Interviewer: The target is a DUF2262 domain-containing protein from Dialister.

Target sequence: MRFDENLRQFVYEYEGIVFAWDEEPEKDFSDTVKKLAANYYERLDDIVRHIAPDLKEMYGVTDPGEIKRKLGKPVIDLTMGEINYLEHTFDYEHIFTLEYLDDEFKQLSHFSVDG

Starting minibinder: SISLLRLVAYNLVRAIKKIVQRAAAEGADLNYPGEIRRQVARARGRIVRELVNLNVDDPGERDAKFRELYGIMEGVAARAFERLLRQARAAQ

Structure prediction before any mutation:
Amino acid sequence: MRFDENLRQFVYEYEGIVFAWDEEPEKDFSDTVKKLAANYYERLDDIVRHIAPDLKEMYGVTDPGEIKRKLGKPVIDLTMGEINYLEHTFDYEHIFTLEYLDDEFKQLSHFSVDG
Amino acid sequence: SISLLRLVAYNLVRAIKKIVQRAAAEGADLNYPGEIRRQVARARGRIVRELVNLNVDDPGERDAKFRELYGIMEGVAARAFERLLRQARAAQ
Repeated sequence: MRFDENLRQFVYEYEGIVFAWDEEPEKDFSDTVKKLAANYYERLDDIVRHIAPDLKEMYGVTDPGEIKRKLGKPVIDLTMGEINYLEHTFDYEHIFTLEYLDDEFKQLSHFSVDG
Repeated sequence: SISLLRLVAYNLVRAIKKIVQRAAAEGADLNYPGEIRRQVARARGRIVRELVNLNVDDPGERDAKFRELYGIMEGVAARAFERLLRQARAAQ
């Protein structure tokens, strides 16, 4: 666990996912991280399906495999309940943000492209 | 690694979201996602003059420039907050 000066958040990386908090998390945060990581990868196909219409509109990309490859390392913000893609390869100036409503990522909400 | 432009966008979006959440708690009837997009785009335009032709390969120089731009982001966020509060009060 460390404070990241660029994200201005506490961060912990696990299995290719950066987990982020505005405040230092509870001491047992590792159990939460393990469950979220497993849930993220289990639901990734559904996440891709959820955001695909916006990515088609903005970038003309429709293939789920291409989208999955281009999303890059996610930053899961547990304070805001968001999955952020700050290293995607669709372009080089925008960030992606996906709101989620549950820790199993079964209820996804707004997807935005900002920058 | 995350580009400087994306770090600016990430920090600015987070700052504005907190402000929008506070404005909504005061009864603002705002187009929340659209307002964030507009404010991020406006802030980026103001910051781009500071970033034009910038080639920052040195991590120390990159971090120093980021800290400078963070001050600009705080000003943009403050102005966004005032605007959202004004809109909220006008809608009541």

Every structure and effect here is computed by a prediction model rather than measured.

What does R6K+R14H do in the binder's first helix?

Designer: Predicted affinity falls. Lys6 keeps arginine's hydrogen bonds to the target backbone at His88 and Asp91, but loses those at Leu86 and His94. His14 trades salt bridges with the target's Asp22 and Asp77 for a hydrogen bond to Asp22. Either edit could be responsible, and the starting design remains the parent sequence.

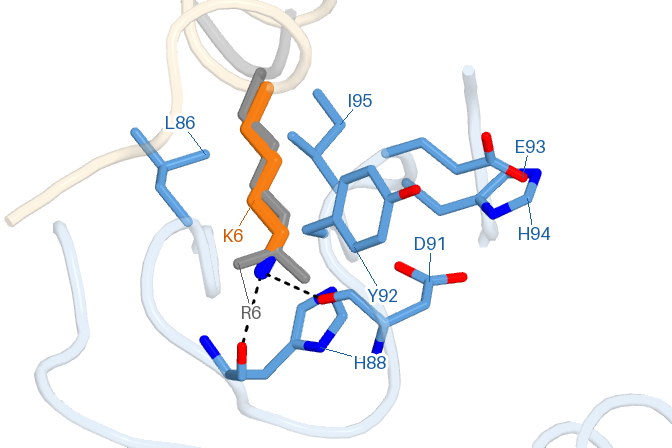
R6K beside target His88 and Asp91, with the old side chain gray, the new one orange and target residues blue. Dashes in these pictures mark polar contacts in a single prediction; a bond that most other predictions lack is treated as absent in the text.

Interviewer: What about Q87R, in the third helix?

Designer: It is predicted to be tolerated, without benefit. Neither side chain makes steady contact with the target in this pose.

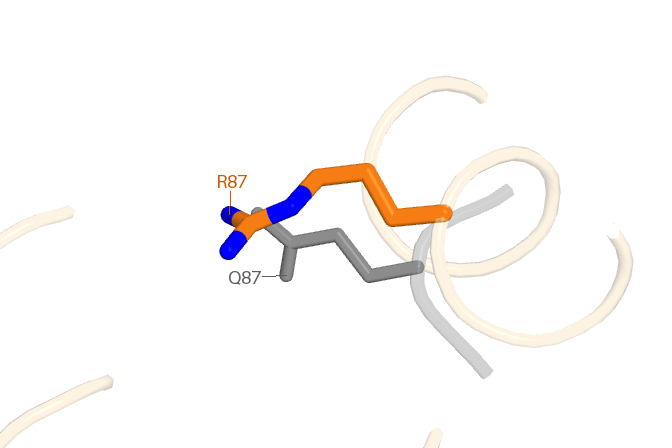
Q87R, with the old binder overlaid on the new pose and no target residue near enough to draw.

Interviewer: And V13R, in the first helix?

Designer: Predicted affinity holds level. Valine rests against the target's Asp114, while arginine forms salt bridges with it and Glu82. The added pairings bring no evident gain, so valine stays.

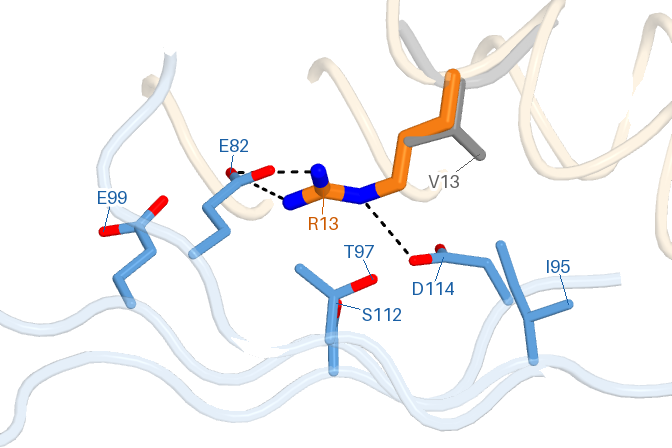
V13R with target Glu82, Thr97 and Asp114.

Interviewer: How does L7A+Y70P fare?

Designer: This mutant is predicted to bind more weakly. Ala7 still touches the target's Asn6, but Pro70 loses tyrosine's hydrogen bond to target Arg8 and hardly reaches it. Proline may also disturb the third helix, though neither edit is isolated.

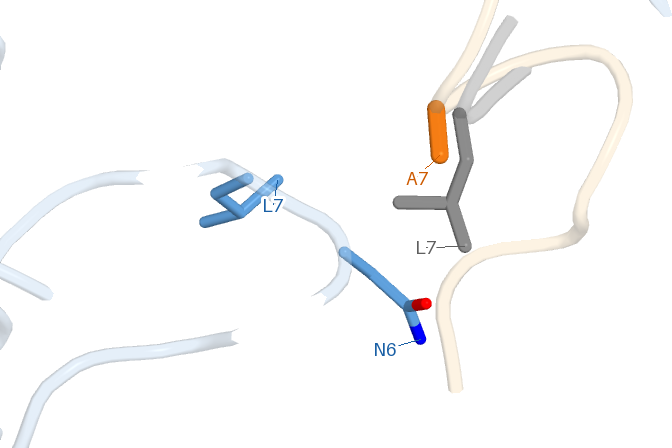
L7A with target Asn6 and Leu7.

Interviewer: What happens with F66W, in the third helix?

Designer: Predicted affinity is about unchanged. Phenylalanine only grazes the target's Glu5 and Asn6. Tryptophan hydrogen-bonds to the Glu5 backbone and lies against Asn6, but earns no place in the parent sequence.

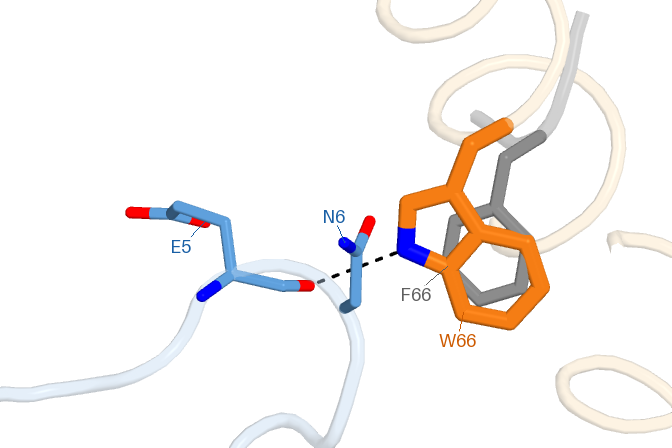
F66W with target Glu5 and Asn6.

Interviewer: And R6E+R37T?

Designer: The pair is predicted to destabilize the complex. Glu6 loses arginine's hydrogen bonds and puts a negative charge near the target's Asp91, which probably repels it. Binder position 37, in the second helix, has only marginal contact either way, though it may contribute.

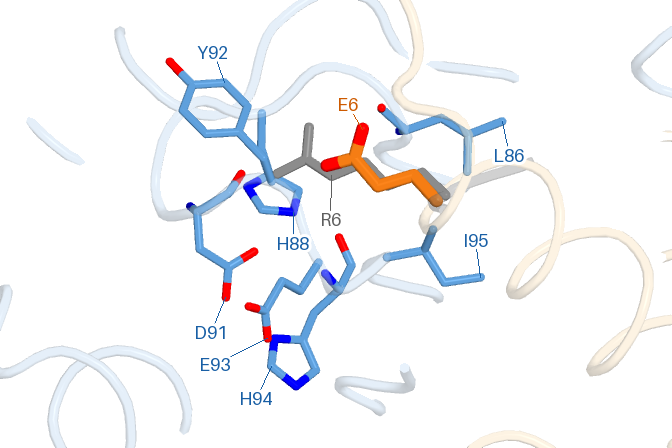
R6E with target Asp91, Tyr92 and Ile95.

Interviewer: What does R14K do?

Designer: It is predicted to be tolerated, but no better. Lysine loses a hydrogen bond to the target's Leu7 backbone while keeping the salt bridges with Asp22 and Asp77. That suggests positive charge is what matters here.

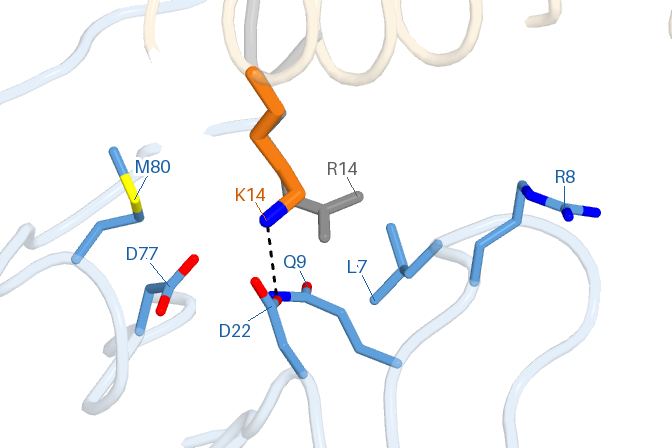
R14K with target Leu7, Asp22 and Asp77.

Interviewer: And R14L+D63N?

Designer: Predicted affinity falls. Leu14 cannot form those salt bridges, and Asn63, in the third helix, loses a faint contact with target Asn6. The lysine result makes lost charge at position 14 the likelier cause, without proving it.

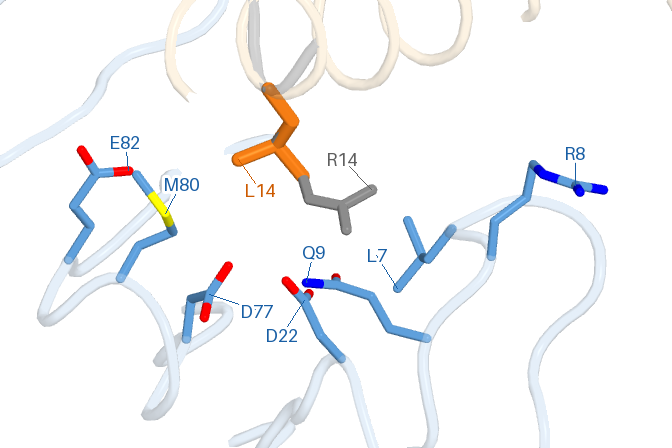
R14L with target Gln9, Asp22 and Asp77.

Interviewer: How about R6H?

Designer: It is predicted to be damaging. Histidine still hydrogen-bonds to the target backbone at Leu86, Asp91 and His94, but loses the bonds to His88 and the salt bridge with Asp91. It may be an incomplete substitute in the same site.

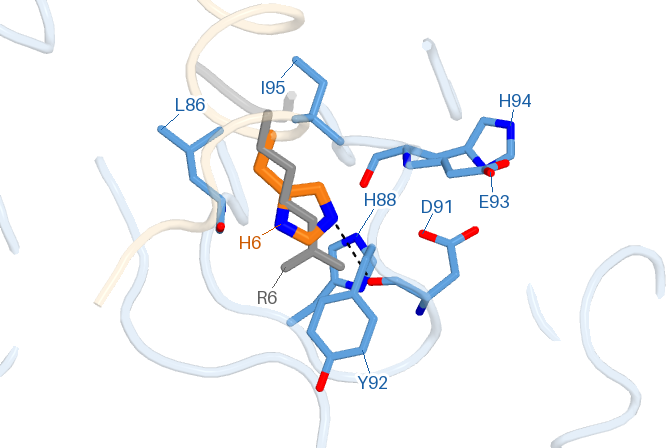
R6H with target Leu86, His88, Asp91 and His94.

Interviewer: What comes of S1Y+Y70W?

Designer: Predicted binding is much the same. The binder's first residue bonds to target Glu87 through its backbone, which tyrosine can do too. Trp70 still leans on target Arg8 without the hydrogen bond, suggesting that bond is dispensable.

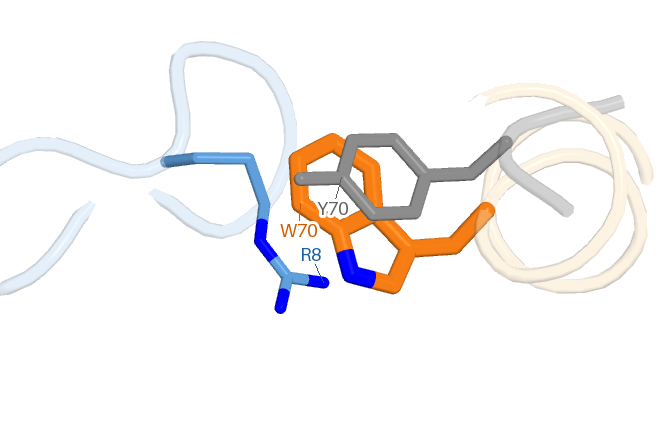
Y70W with target Arg8.

Interviewer: And R6Y?

Designer: Predicted affinity falls sharply. The mutant cannot be placed reliably on the target, so there are no new contacts to explain the loss.

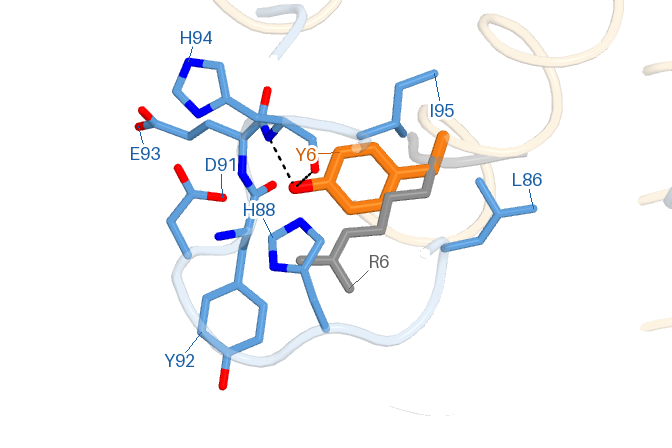
R6Y with target His88, Asp91 and Tyr92.

Interviewer: What about I2F+R6K?

Designer: This mutant is predicted to bind more weakly. Phe2, in the binder's opening loop, adds target Leu7 to its contacts with Leu86 and Glu87. Lys6 again loses part of arginine's hydrogen bonding and the salt bridge with target Asp91. Both Lys6 mutants decline, which implicates lysine, although it never appears alone.

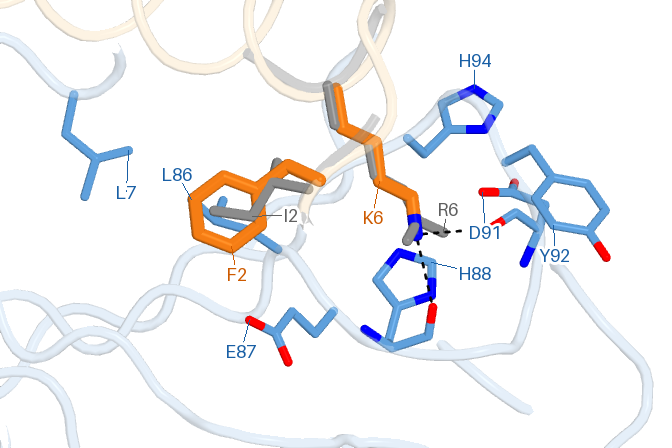
I2F+R6K with target Leu7, Leu86, His88 and Asp91.

Interviewer: And R44K+A78E?

Designer: The pair is predicted to be neutral. Lys44, in the second helix, keeps the hydrogen bond to the target's Gly115 backbone but loses contact with Glu93. Position 78, in the third helix, has no lasting contact before or after. The parent sequence is still the starting design.

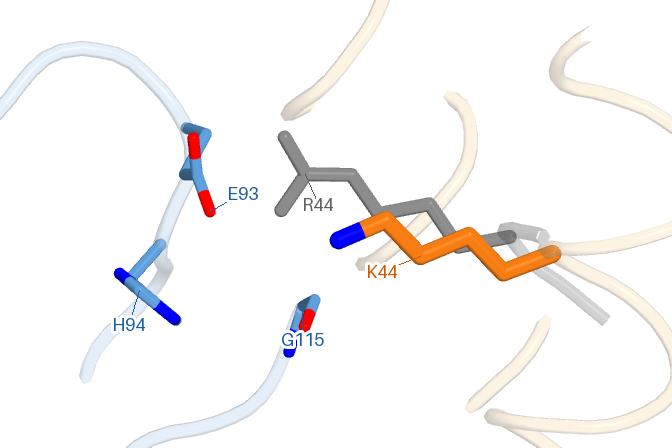
R44K with target Glu93 and Gly115.

Interviewer: What does R6L do?

Designer: Predicted affinity rises sharply, and this mutant becomes the parent sequence. Leucine gives up all of arginine's polar bonds and sits against the target's Glu93, His94 and Ile95. The pose shifts: binder Lys17 gains a salt bridge with target Glu99, binder Lys18 meets target Met80, and binder Arg46 bonds to the target's Glu5 backbone. The binder's Arg14 and Arg44 lose their hydrogen bonds to the target backbone.

A plausible reading is that a compact, nonpolar side chain allows a better overall seating, whereas lysine, histidine and glutamate merely weaken the old arrangement, and bulky tyrosine suits neither.

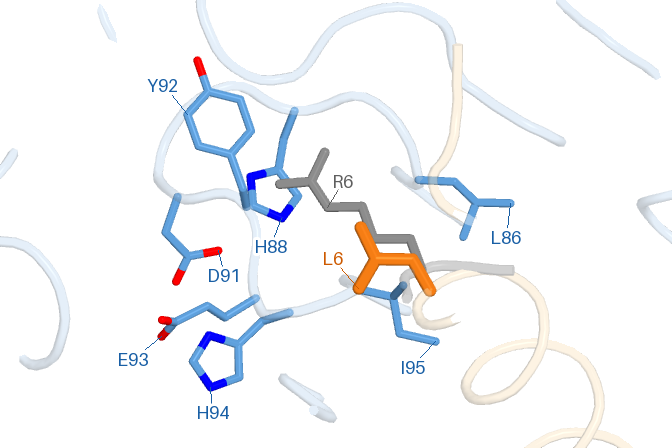
R6L with target Glu93, His94 and Ile95.

Interviewer: How does K18E, in the first helix, fare?

Designer: It is predicted to destabilize the complex severely, so lysine stays. Lys18 pairs with the target's Asp22 and lies against Met80. Glutamate loses both interactions and probably repels Asp22.

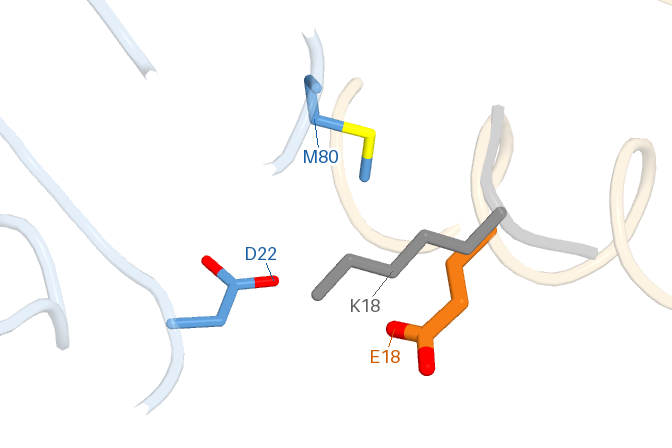
K18E with target Asp22 and Met80.

Interviewer: And N11V+Q87R?

Designer: This mutant is predicted to bind more tightly, and both edits join the parent sequence. In the first helix, Val11 exchanges a hydrogen bond to the target's Asn6 backbone for packing against Leu7 and Arg8. Binder Gln87 already touches target His110 in the shifted pose; arginine keeps that contact and adds a salt bridge with Glu99. Elsewhere, binder Glu50 pairs with target Arg8, while binder Arg46 lets go of target Glu5 and Asn6.

Q87R was neutral when it had no steady contact, so its value may depend on the pose. Neither edit is isolated here, however.

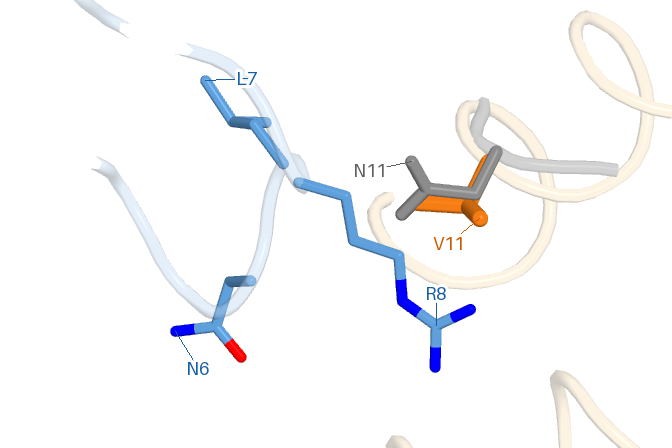
N11V with target Asn6, Leu7 and Arg8.

Interviewer: What about K18W?

Designer: It is predicted to be severely damaging, and is not kept. No reliable pose emerges. Losing the charge that pairs with target Asp22 is a possible cause, consistent with K18E.

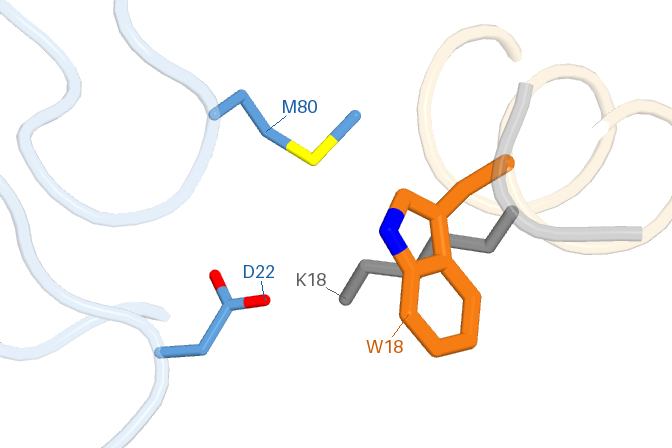
K18W overlaid on the parent's pose, with target Asp22 and Met80.

Interviewer: Which design comes out best overall?

Designer: R6L+N11V+Q87R, which has a confidently modelled interface and is predicted to bind far more tightly than the start.

Its sequence: SISLLLLVAYVLVRAIKKIVQRAAAEGADLNYPGEIRRQVARARGRIVRELVNLNVDDPGERDAKFRELYGIMEGVAARAFERLLRRARAAQ

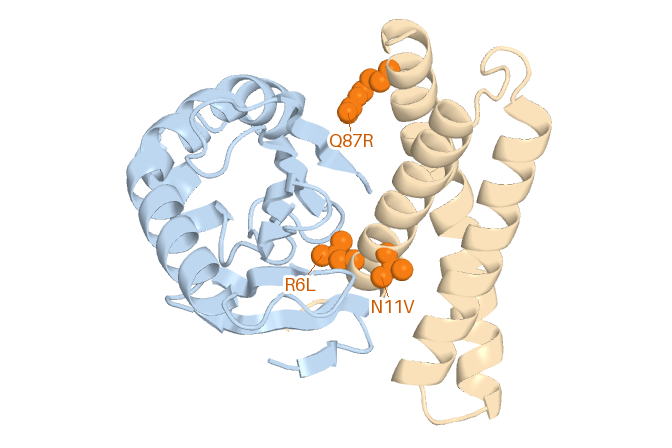
The final complex, with the target pale blue, the binder pale orange and the R6L, N11V and Q87R side chains as orange spheres.

Interviewer: So what does this target want from a binder?

Designer: The predictions favor a first helix that combines nonpolar packing with positive charge. Leucine at position 6, against the target's Tyr92 to Ile95 stretch, is the clearest gain. Position 14 favors a positive side chain facing target Asp22 and Asp77, and position 18 favors lysine beside Asp22 and Met80. Val11 and Arg87 are favored as a pair. Binder Tyr10 contacts target Leu7, Gln9 and Ile95, and binder Lys17 pairs with target Glu82, though no edit tests either.

The predictions argue against glutamate or tryptophan at 18 and tyrosine or histidine at 6. Combined edits also cast doubt on lysine or glutamate at 6, an uncharged residue at 14 and proline at 70. Extra polar bonds alone need not help: the largest predicted gain comes with giving some up and settling into a different pose.